Mutating a minibinder against SsrA-binding protein

An arginine projects from a short loop between two strands of bacterial SsrA-binding protein, a partner of tmRNA in the rescue of stalled ribosomes. It belongs to a site where basic side chains mingle with hydrophobic patches, and against which a 93-residue minibinder was varied. All structures and binding effects described here were computed, and experiments would be needed to confirm them.

Target sequence: MEKNRHRAKEAQGDGRKVIARNKKALHEYHVLETWEAGLVLTGPEVKSIRAGKVSLAEAFARVEGGEVWLYGMHISPYDPASRWNADPTRPRKLLLHRREIRRLVGALGEKGYTLVPLDLYFRRGYAKVTLALARGKKLHDRREDLKRRAAQREIERAIKRER

Starting binder sequence: QNVFDDLEDFFEDAGDYDFDLKLNKKLFKEYKKKFKKLRKSGKKKFKFDVGDFAFFYEEEGDDLIFEFRKKGNPDAIEAFFFDKKDVSFDDDE

Modelled complex:
């Protein structure tokens, strides 16, 4: 009972069963806009994902030939002894409506934007990701790094003068 | 939540995706018939063909796993997962 209420709360009442979150992406990017995208998987891959054998940490998406493809998502083999295992990081097609793909292409025309998955979940039986149009925090981090380096140089220069 | 309704909704929506895995209503009805017959026989893991599509099913504990594949196109594949205790199948008869 408590377990079911907890799942429904995490799923935010819309039937989502969240499998993985991309904590690295949320730390490194400002999220501007999101879409729900289906994810093309094999049966063995679904078994692995259900068992939690998945990572989004290095994942990103690109628009290629009018399609959206997810790269860098790692799904561990369900049966590692099988010689028919797919490459754990094979590119995987994302399912979006054609109207959504057109919106993405327009938005990605601007510099500094990337597509990253924020989470992976099951809803109504199939795997989906929350796909984010995102901008790196690196401009902010770069300014803070430069300020920190400049302050450190002043400290080092002051120390040398005192010697 | 009805498994066949969710599956059928996915294939109806497939027309709006750039995705080569589409099961029309006639083929989906044939799929349901074959699936129900095999599952009622007590099998928990089986496969069969419907038209140009290959289907795989596995029930492992409470996990229900479905896979649909268009024969001759390795990129036309999709898999589904349901929790047995959260779903139902259309009929018990």

That arginine, the target's Arg124, initially formed salt bridges with Asp6 and Asp9 in the binder's first helix. The binder loop after this helix followed target residues Lys93 to Arg98. Acidic residues on the binder's second and third strands met target Lys47 and Arg50, while its fourth strand made backbone hydrogen bonds with target Leu41 and Gly125. Each variant was built from, and compared with, the best design so far, called the parent.

The mutation Asp18→Ile was strongly disfavored by the calculation. In the binder's loop, Asp18 had made a backbone hydrogen bond to target Lys93 while sitting close to the like charge of target Glu67. The variant could not be placed reliably on the target, so its contacts are unknown. A branched hydrocarbon may have been ill suited to these polar surroundings, and the parent was kept.

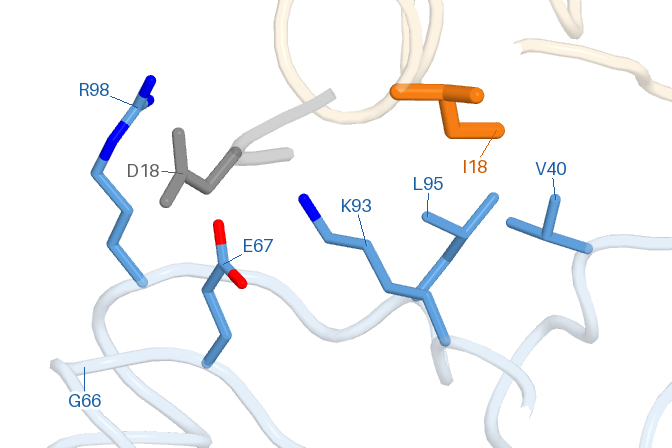
Asp18→Ile, laid onto the parent's pose near target Glu67 and Lys93, with the old side chain gray, the new one orange and target residues blue. Each close-up shows one of several predicted models, with close polar atoms joined by dashes; only those that persist from model to model count as bonds in the text.

With Gly15→Glu + Glu58→Met, predicted affinity fell. Gly15, in the first helix, had grazed target Arg98, whereas glutamate there found no lasting contact. On the second strand, methionine gave up the salt bridge to target Lys47 and hardly reached it. The lost charge pair was a plausible cause, but neither mutation was tested alone, and both were discarded.

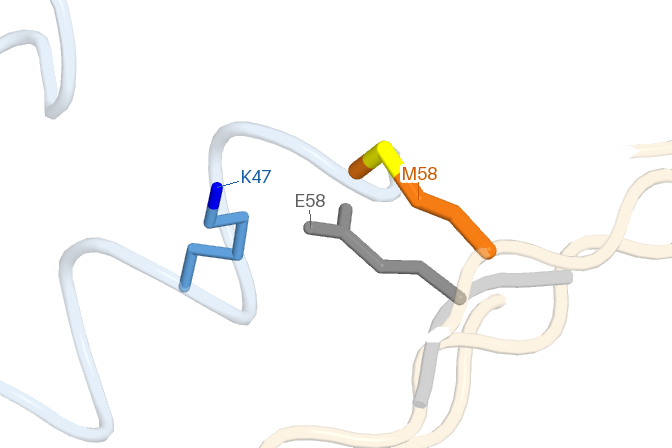
Glu58→Met beside target Lys47.

Asp18→Asn increased predicted affinity. The backbone hydrogen bond to target Lys93 survived, and the new side chain lay against target Glu67 and hydrogen-bonded to it. Asparagine is about the size of aspartate, but is neutral and can donate hydrogen bonds. It apparently turned a repulsion into an attraction, where isoleucine could only remove the charge. This variant became the parent.

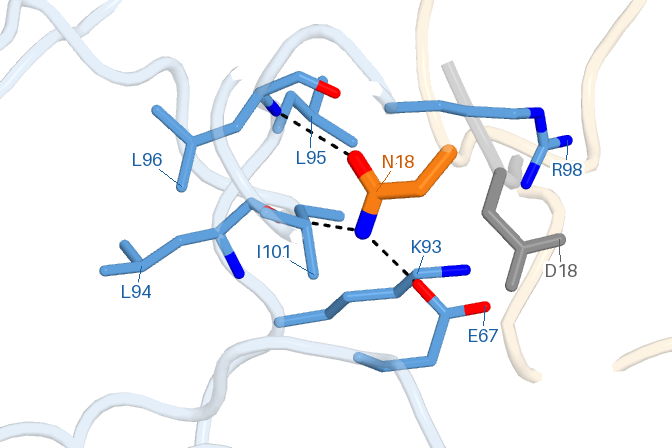
Asp18→Asn among target Glu67, Lys93 to Leu96, Arg98 and Ile101.

The calculation favored Asp6→Ile + Phe81→Trp. Ile6 still rested against target Arg124, though without a salt bridge. On the fourth strand, Trp81 kept phenylalanine's contacts with target Arg50 and Phe122 and its backbone hydrogen bond with Gly125, and also reached target Lys17. The larger ring may have covered more surface, offsetting contacts lost by binder Asp9, Phe10 and Asp16. The credit could not be divided, and both mutations were carried forward.

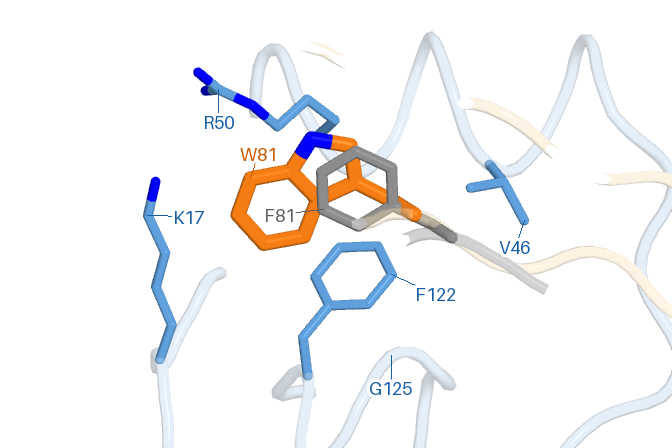
Phe81→Trp among target Lys17, Val46, Arg50, Phe122 and Gly125.

Predicted binding was much weaker with Asp63→Glu + Glu67→Lys, both on the binder's third strand. Asp63 had formed a salt bridge with target Arg50, and the binder's Glu67 had hydrogen-bonded to the backbone of target Gly43. No dependable model of the complex emerged, and the pair was dropped. Lysine cannot accept a hydrogen bond as glutamate does, and it brought positive charge toward a basic surface, although its share of the loss was not isolated.

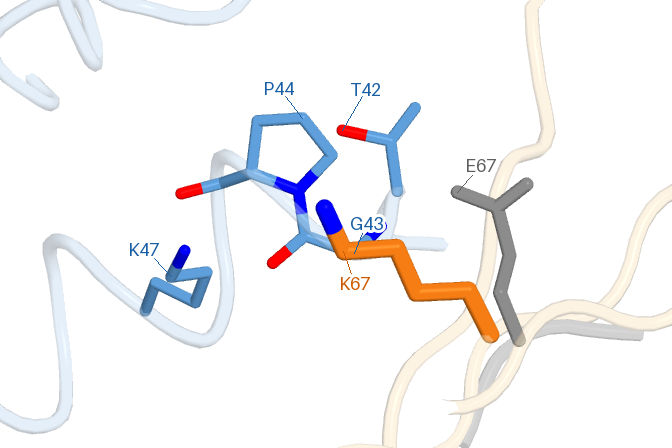
Glu67→Lys, laid onto the parent's pose near target Thr42, Gly43, Pro44 and Lys47.

Asp63→Ser + Glu78→Ile left predicted affinity about the same. Ser63 replaced the salt bridge to target Arg50 with a hydrogen bond, and binder Glu60 picked up a salt bridge to that arginine. On the fourth strand, Glu78 had only brushed target Leu39, Val40, Leu41 and Leu95, while isoleucine leaned on target Tyr126. Binder Asn18 lost hydrogen bonds it had by then formed to the backbone of target Leu94 and Leu96. Gains and losses may have cancelled, and the parent stayed.

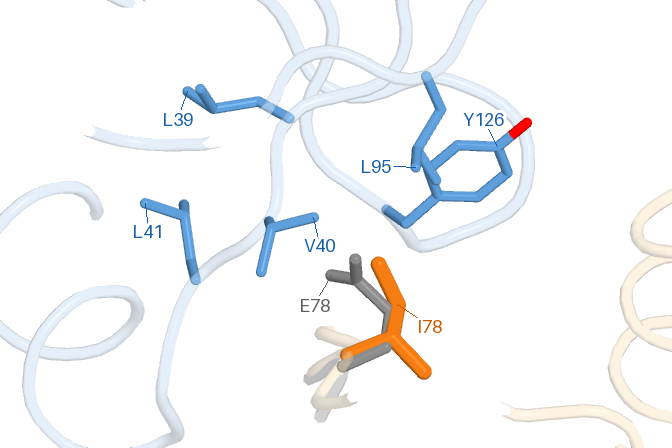
Glu78→Ile near target Leu39, Val40, Leu41, Leu95 and Tyr126.

The modelled interaction got weaker with Asp63→Ala. Alanine still touched target Arg50 but offered it neither a charge nor a hydrogen bond, which suggested that the arginine needed a polar partner. A new hydrogen bond from binder Glu60 to target Tyr78 did not make up the difference, and Asp63 was retained.

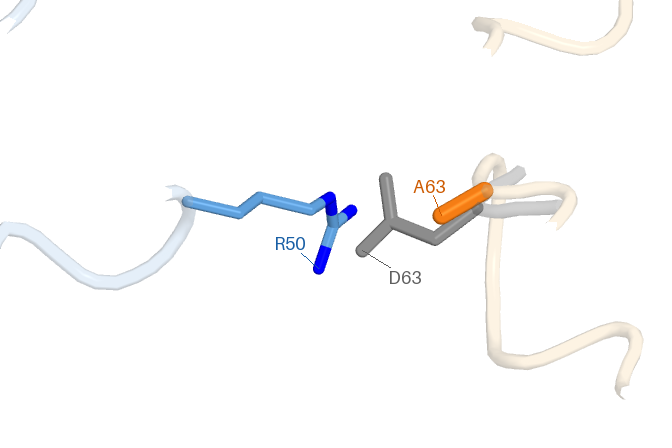
Asp63→Ala beside target Arg50.

Predicted affinity rose with Glu78→Ala. Alanine made only glancing contact with target Leu41 and Tyr126, and the neighboring binder residue, Ala79, lost its backbone hydrogen bond with Leu41. The contacts therefore did not explain the gain. One possibility is that a carboxylate was costly to bury beside hydrophobic residues, a cost that a methyl group avoids. The variant became the parent.

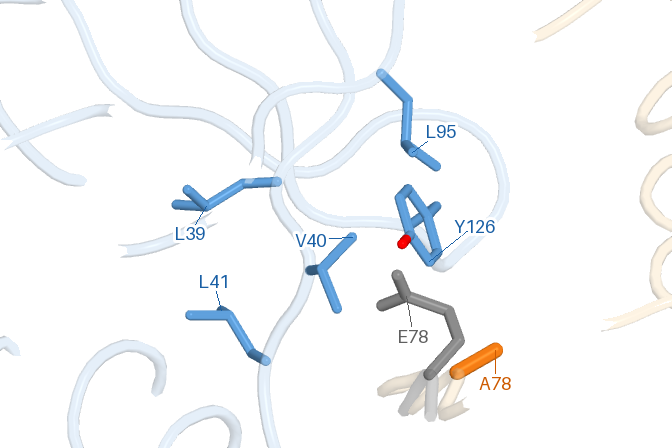
Glu78→Ala near target Leu39, Val40, Leu41, Leu95 and Tyr126.

Ala79→Gly decreased predicted affinity. Glycine restored the backbone hydrogen bond with target Leu41, but gave up the methyl group that had nestled against target Thr42 and Val46. Binder Gly15 and Tyr17 also lost their backbone hydrogen bonds to target Arg98. Poorer packing and a more flexible fourth strand probably outweighed the recovered bond, so alanine stayed.

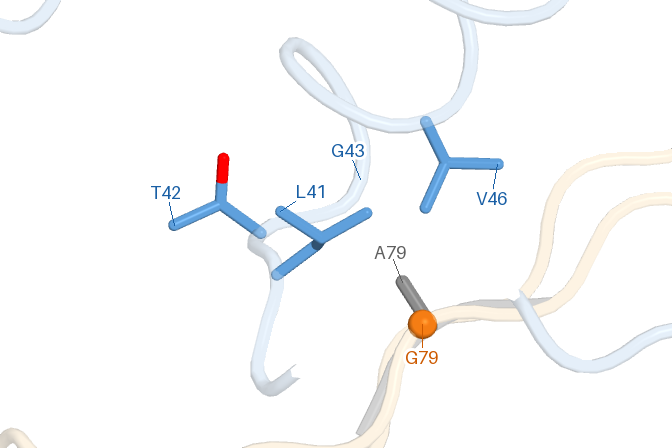
Ala79→Gly beside target Leu41, Thr42, Gly43 and Val46.

Asp63→Glu, this time alone, was disfavored by the calculation and set aside. Glutamate preserved both the salt bridge and the packing with target Arg50, so charge was evidently not the whole requirement. Its extra methylene may have nudged the binder: target Val46 now touched Trp81 instead of Ala79, and binder Tyr17 lost its backbone hydrogen bond to target Arg98.

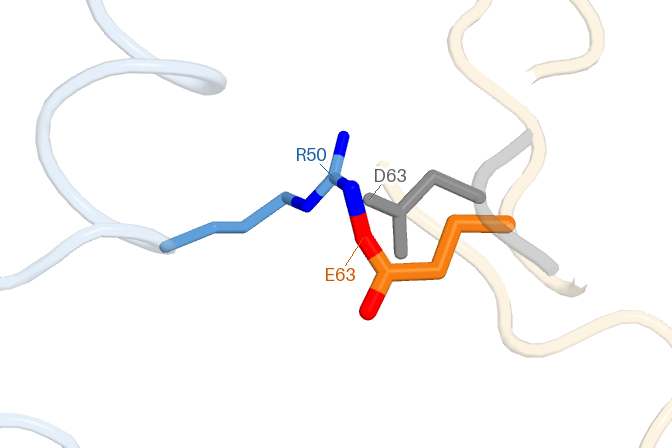
Asp63→Glu beside target Arg50.

Ile65→Leu made no appreciable difference to predicted binding. On the third strand, isoleucine had lain against target Lys47, whose long side chain offers hydrocarbon surface beneath its charged tip. Leucine kept this contact and added target Gly43 and Val46, while binder Ala79 lost touch with target Thr42. The broader contact brought no net benefit, and the parent was unchanged.

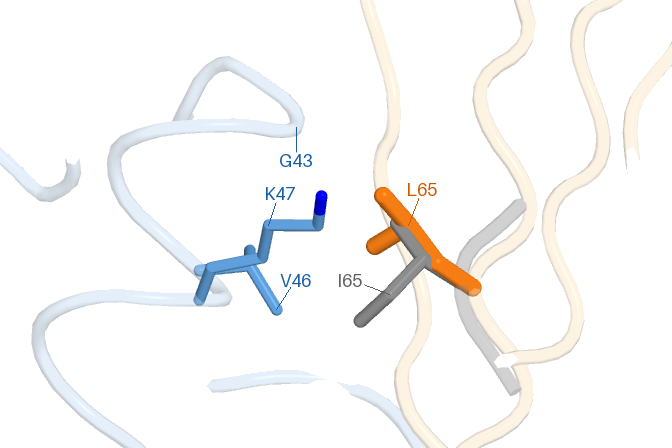
Ile65→Leu beside target Gly43, Val46 and Lys47.

With Asp63→Leu, predicted affinity fell sharply. Leucine lay against target Arg50 without a salt bridge, binder Asp20 lost its own salt bridge to target Lys93, and target Val46 again exchanged Ala79 for Trp81. Leucine seemed to combine alanine's lack of polarity with bulk like that of glutamate. A short polar side chain best fitted the results at this position, and Asp63 remained.

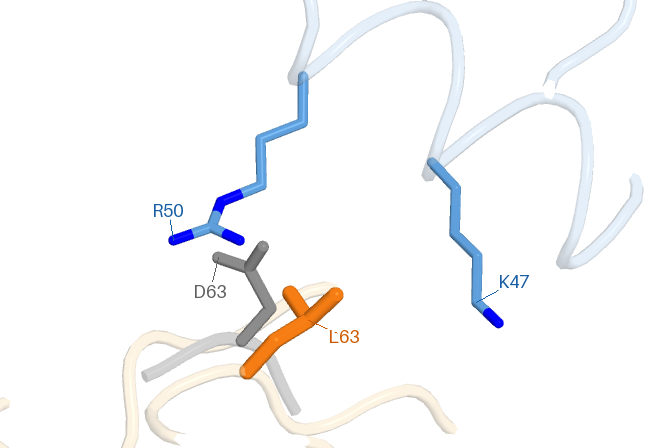
Asp63→Leu near target Lys47 and Arg50.

Predicted affinity held roughly level with Phe19→Leu, which was not adopted. Both side chains reached from the binder's loop to target Leu95, suggesting that this hydrophobic contact did not require a ring. Binder Tyr17 gained contact with Leu95 too, while Tyr17 and Asn18 lost some of their hydrogen bonds to the target.

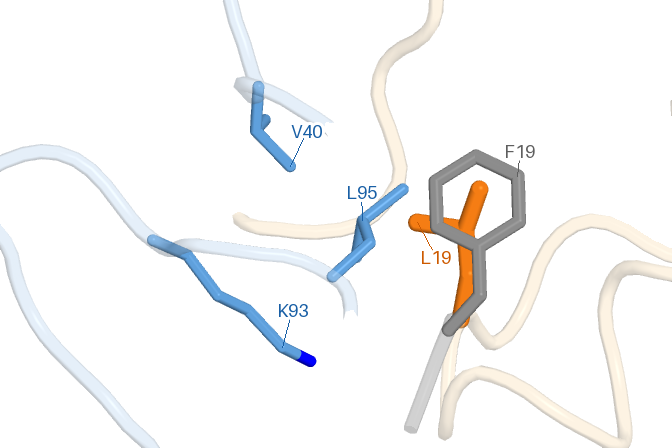
Phe19→Leu near target Val40, Lys93 and Leu95.

The modelled interaction became far weaker with Phe80→Gln. The phenyl ring on the fourth strand had covered target Gly125 and Tyr126, but glutamine reached only the tyrosine, and binder Asp20 lost its salt bridge to target Lys93. Glycine leaves the backbone exposed as a flat surface, which a ring probably covered better than a flexible, polar side chain could. Phe80 was kept.

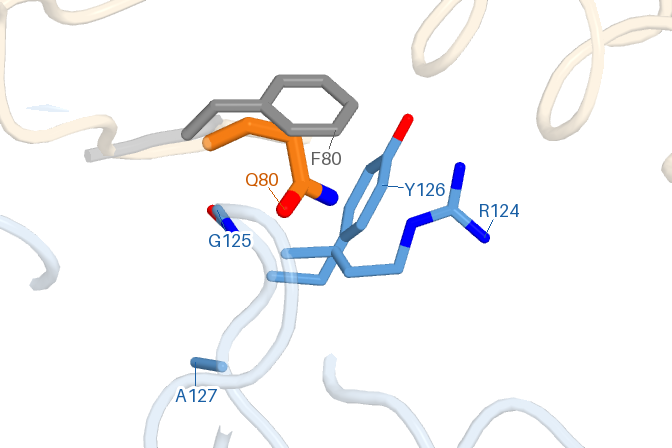
Phe80→Gln beside target Arg124, Gly125, Tyr126 and Ala127.

Predicted binding was weaker when the binder carried Glu67→Ile. Isoleucine touched target Gly43 but could not hydrogen-bond to its backbone, and binder Glu60 lost a salt bridge to target Lys47. Gly43 lies at the start of a helix, where free backbone NH groups typically welcome a carboxylate. That reading also fitted the earlier lysine-containing variant, and glutamate was retained.

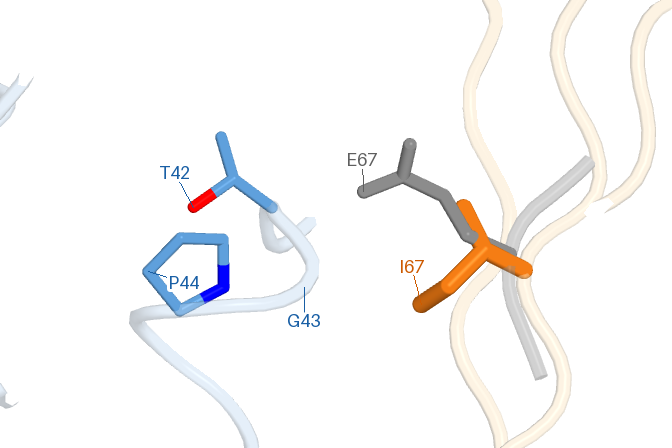
Glu67→Ile beside target Thr42, Gly43 and Pro44.

Tyr17→Glu + Phe19→Trp lowered predicted affinity. Tyrosine had lain against target Leu96 and His97 and made hydrogen bonds to His97 and, through the backbone, to Arg98. Glutamate kept only the Leu96 contact. Trp19 met target Leu95 just as phenylalanine had, and binder Asp20 lost its salt bridge to target Lys93. Removing tyrosine seemed the likelier cause, although the bulkier tryptophan may have contributed. Neither mutation was kept.

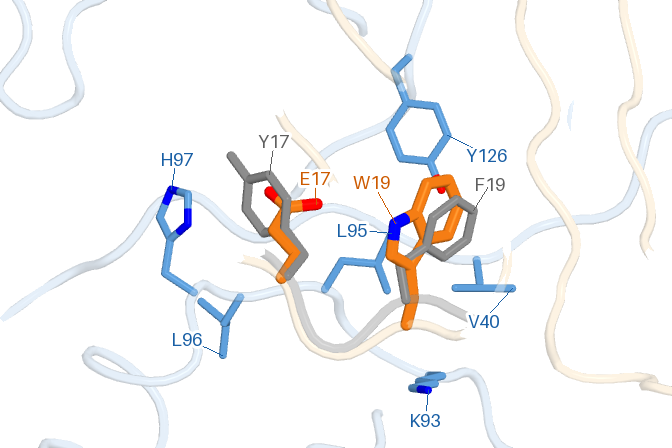
Tyr17→Glu + Phe19→Trp near target Val40, Lys93, Leu95, Leu96, His97 and Tyr126.

Ile65→Val was essentially neutral in the calculation. The smaller side chain still met target Lys47, although binder Glu60 lost its salt bridge to that lysine. As with leucine, the position appeared tolerant of aliphatic substitution, and the parent stood.

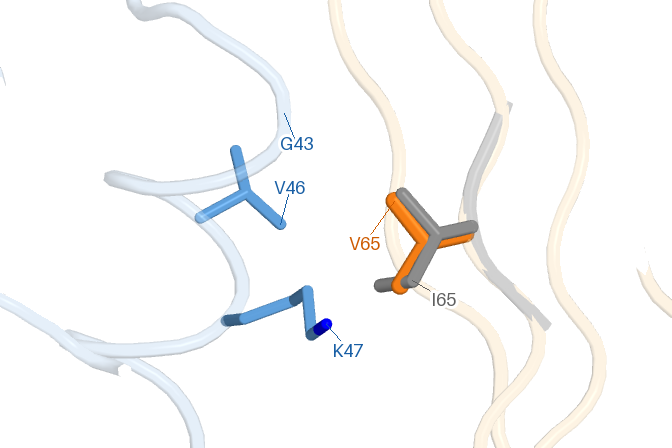
Ile65→Val near target Gly43, Val46 and Lys47.

The best design overall carried Asp6→Ile + Asp18→Asn + Glu78→Ala + Phe81→Trp. Its predicted binding was much stronger than that of the starting design, and its interface was modelled with confidence.

Final binder sequence: QNVFDILEDFFEDAGDYNFDLKLNKKLFKEYKKKFKKLRKSGKKKFKFDVGDFAFFYEEEGDDLIFEFRKKGNPDAIAAFWFDKKDVSFDDDE

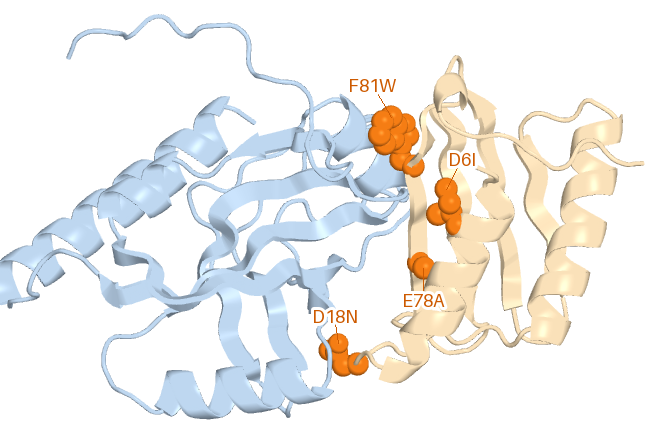
The final complex, with the target pale blue, the binder pale orange and the side chains that differ from the start as orange spheres.

Against this target, the predictions favored a fourth strand with alanines at binder positions 78 and 79 and an aromatic ring at 80, over target Gly125 and Tyr126. Trp81 was favored together with Ile6, though neither was assessed alone. In the binder's loop, the calculations preferred a neutral amide at 18, near target Glu67 and the backbone of Leu94 and Leu96, and probably tyrosine at 17, against target His97. Acids suited the remaining polar sites: a short aspartate at 63 for target Arg50, glutamate at 67 for the backbone of target Gly43, and possibly glutamate at 58 for target Lys47. Position 19 accepted phenylalanine or leucine, and 65 accepted isoleucine, leucine or valine.

The predictions argued against hydrophobic replacements at binder positions 18, 63 and 67, a longer acid at 63, negative charge at 18 or 78, glycine at 79 and glutamine at 80. Basic as the site was, they favored acids only where these had a suitable partner within comfortable reach.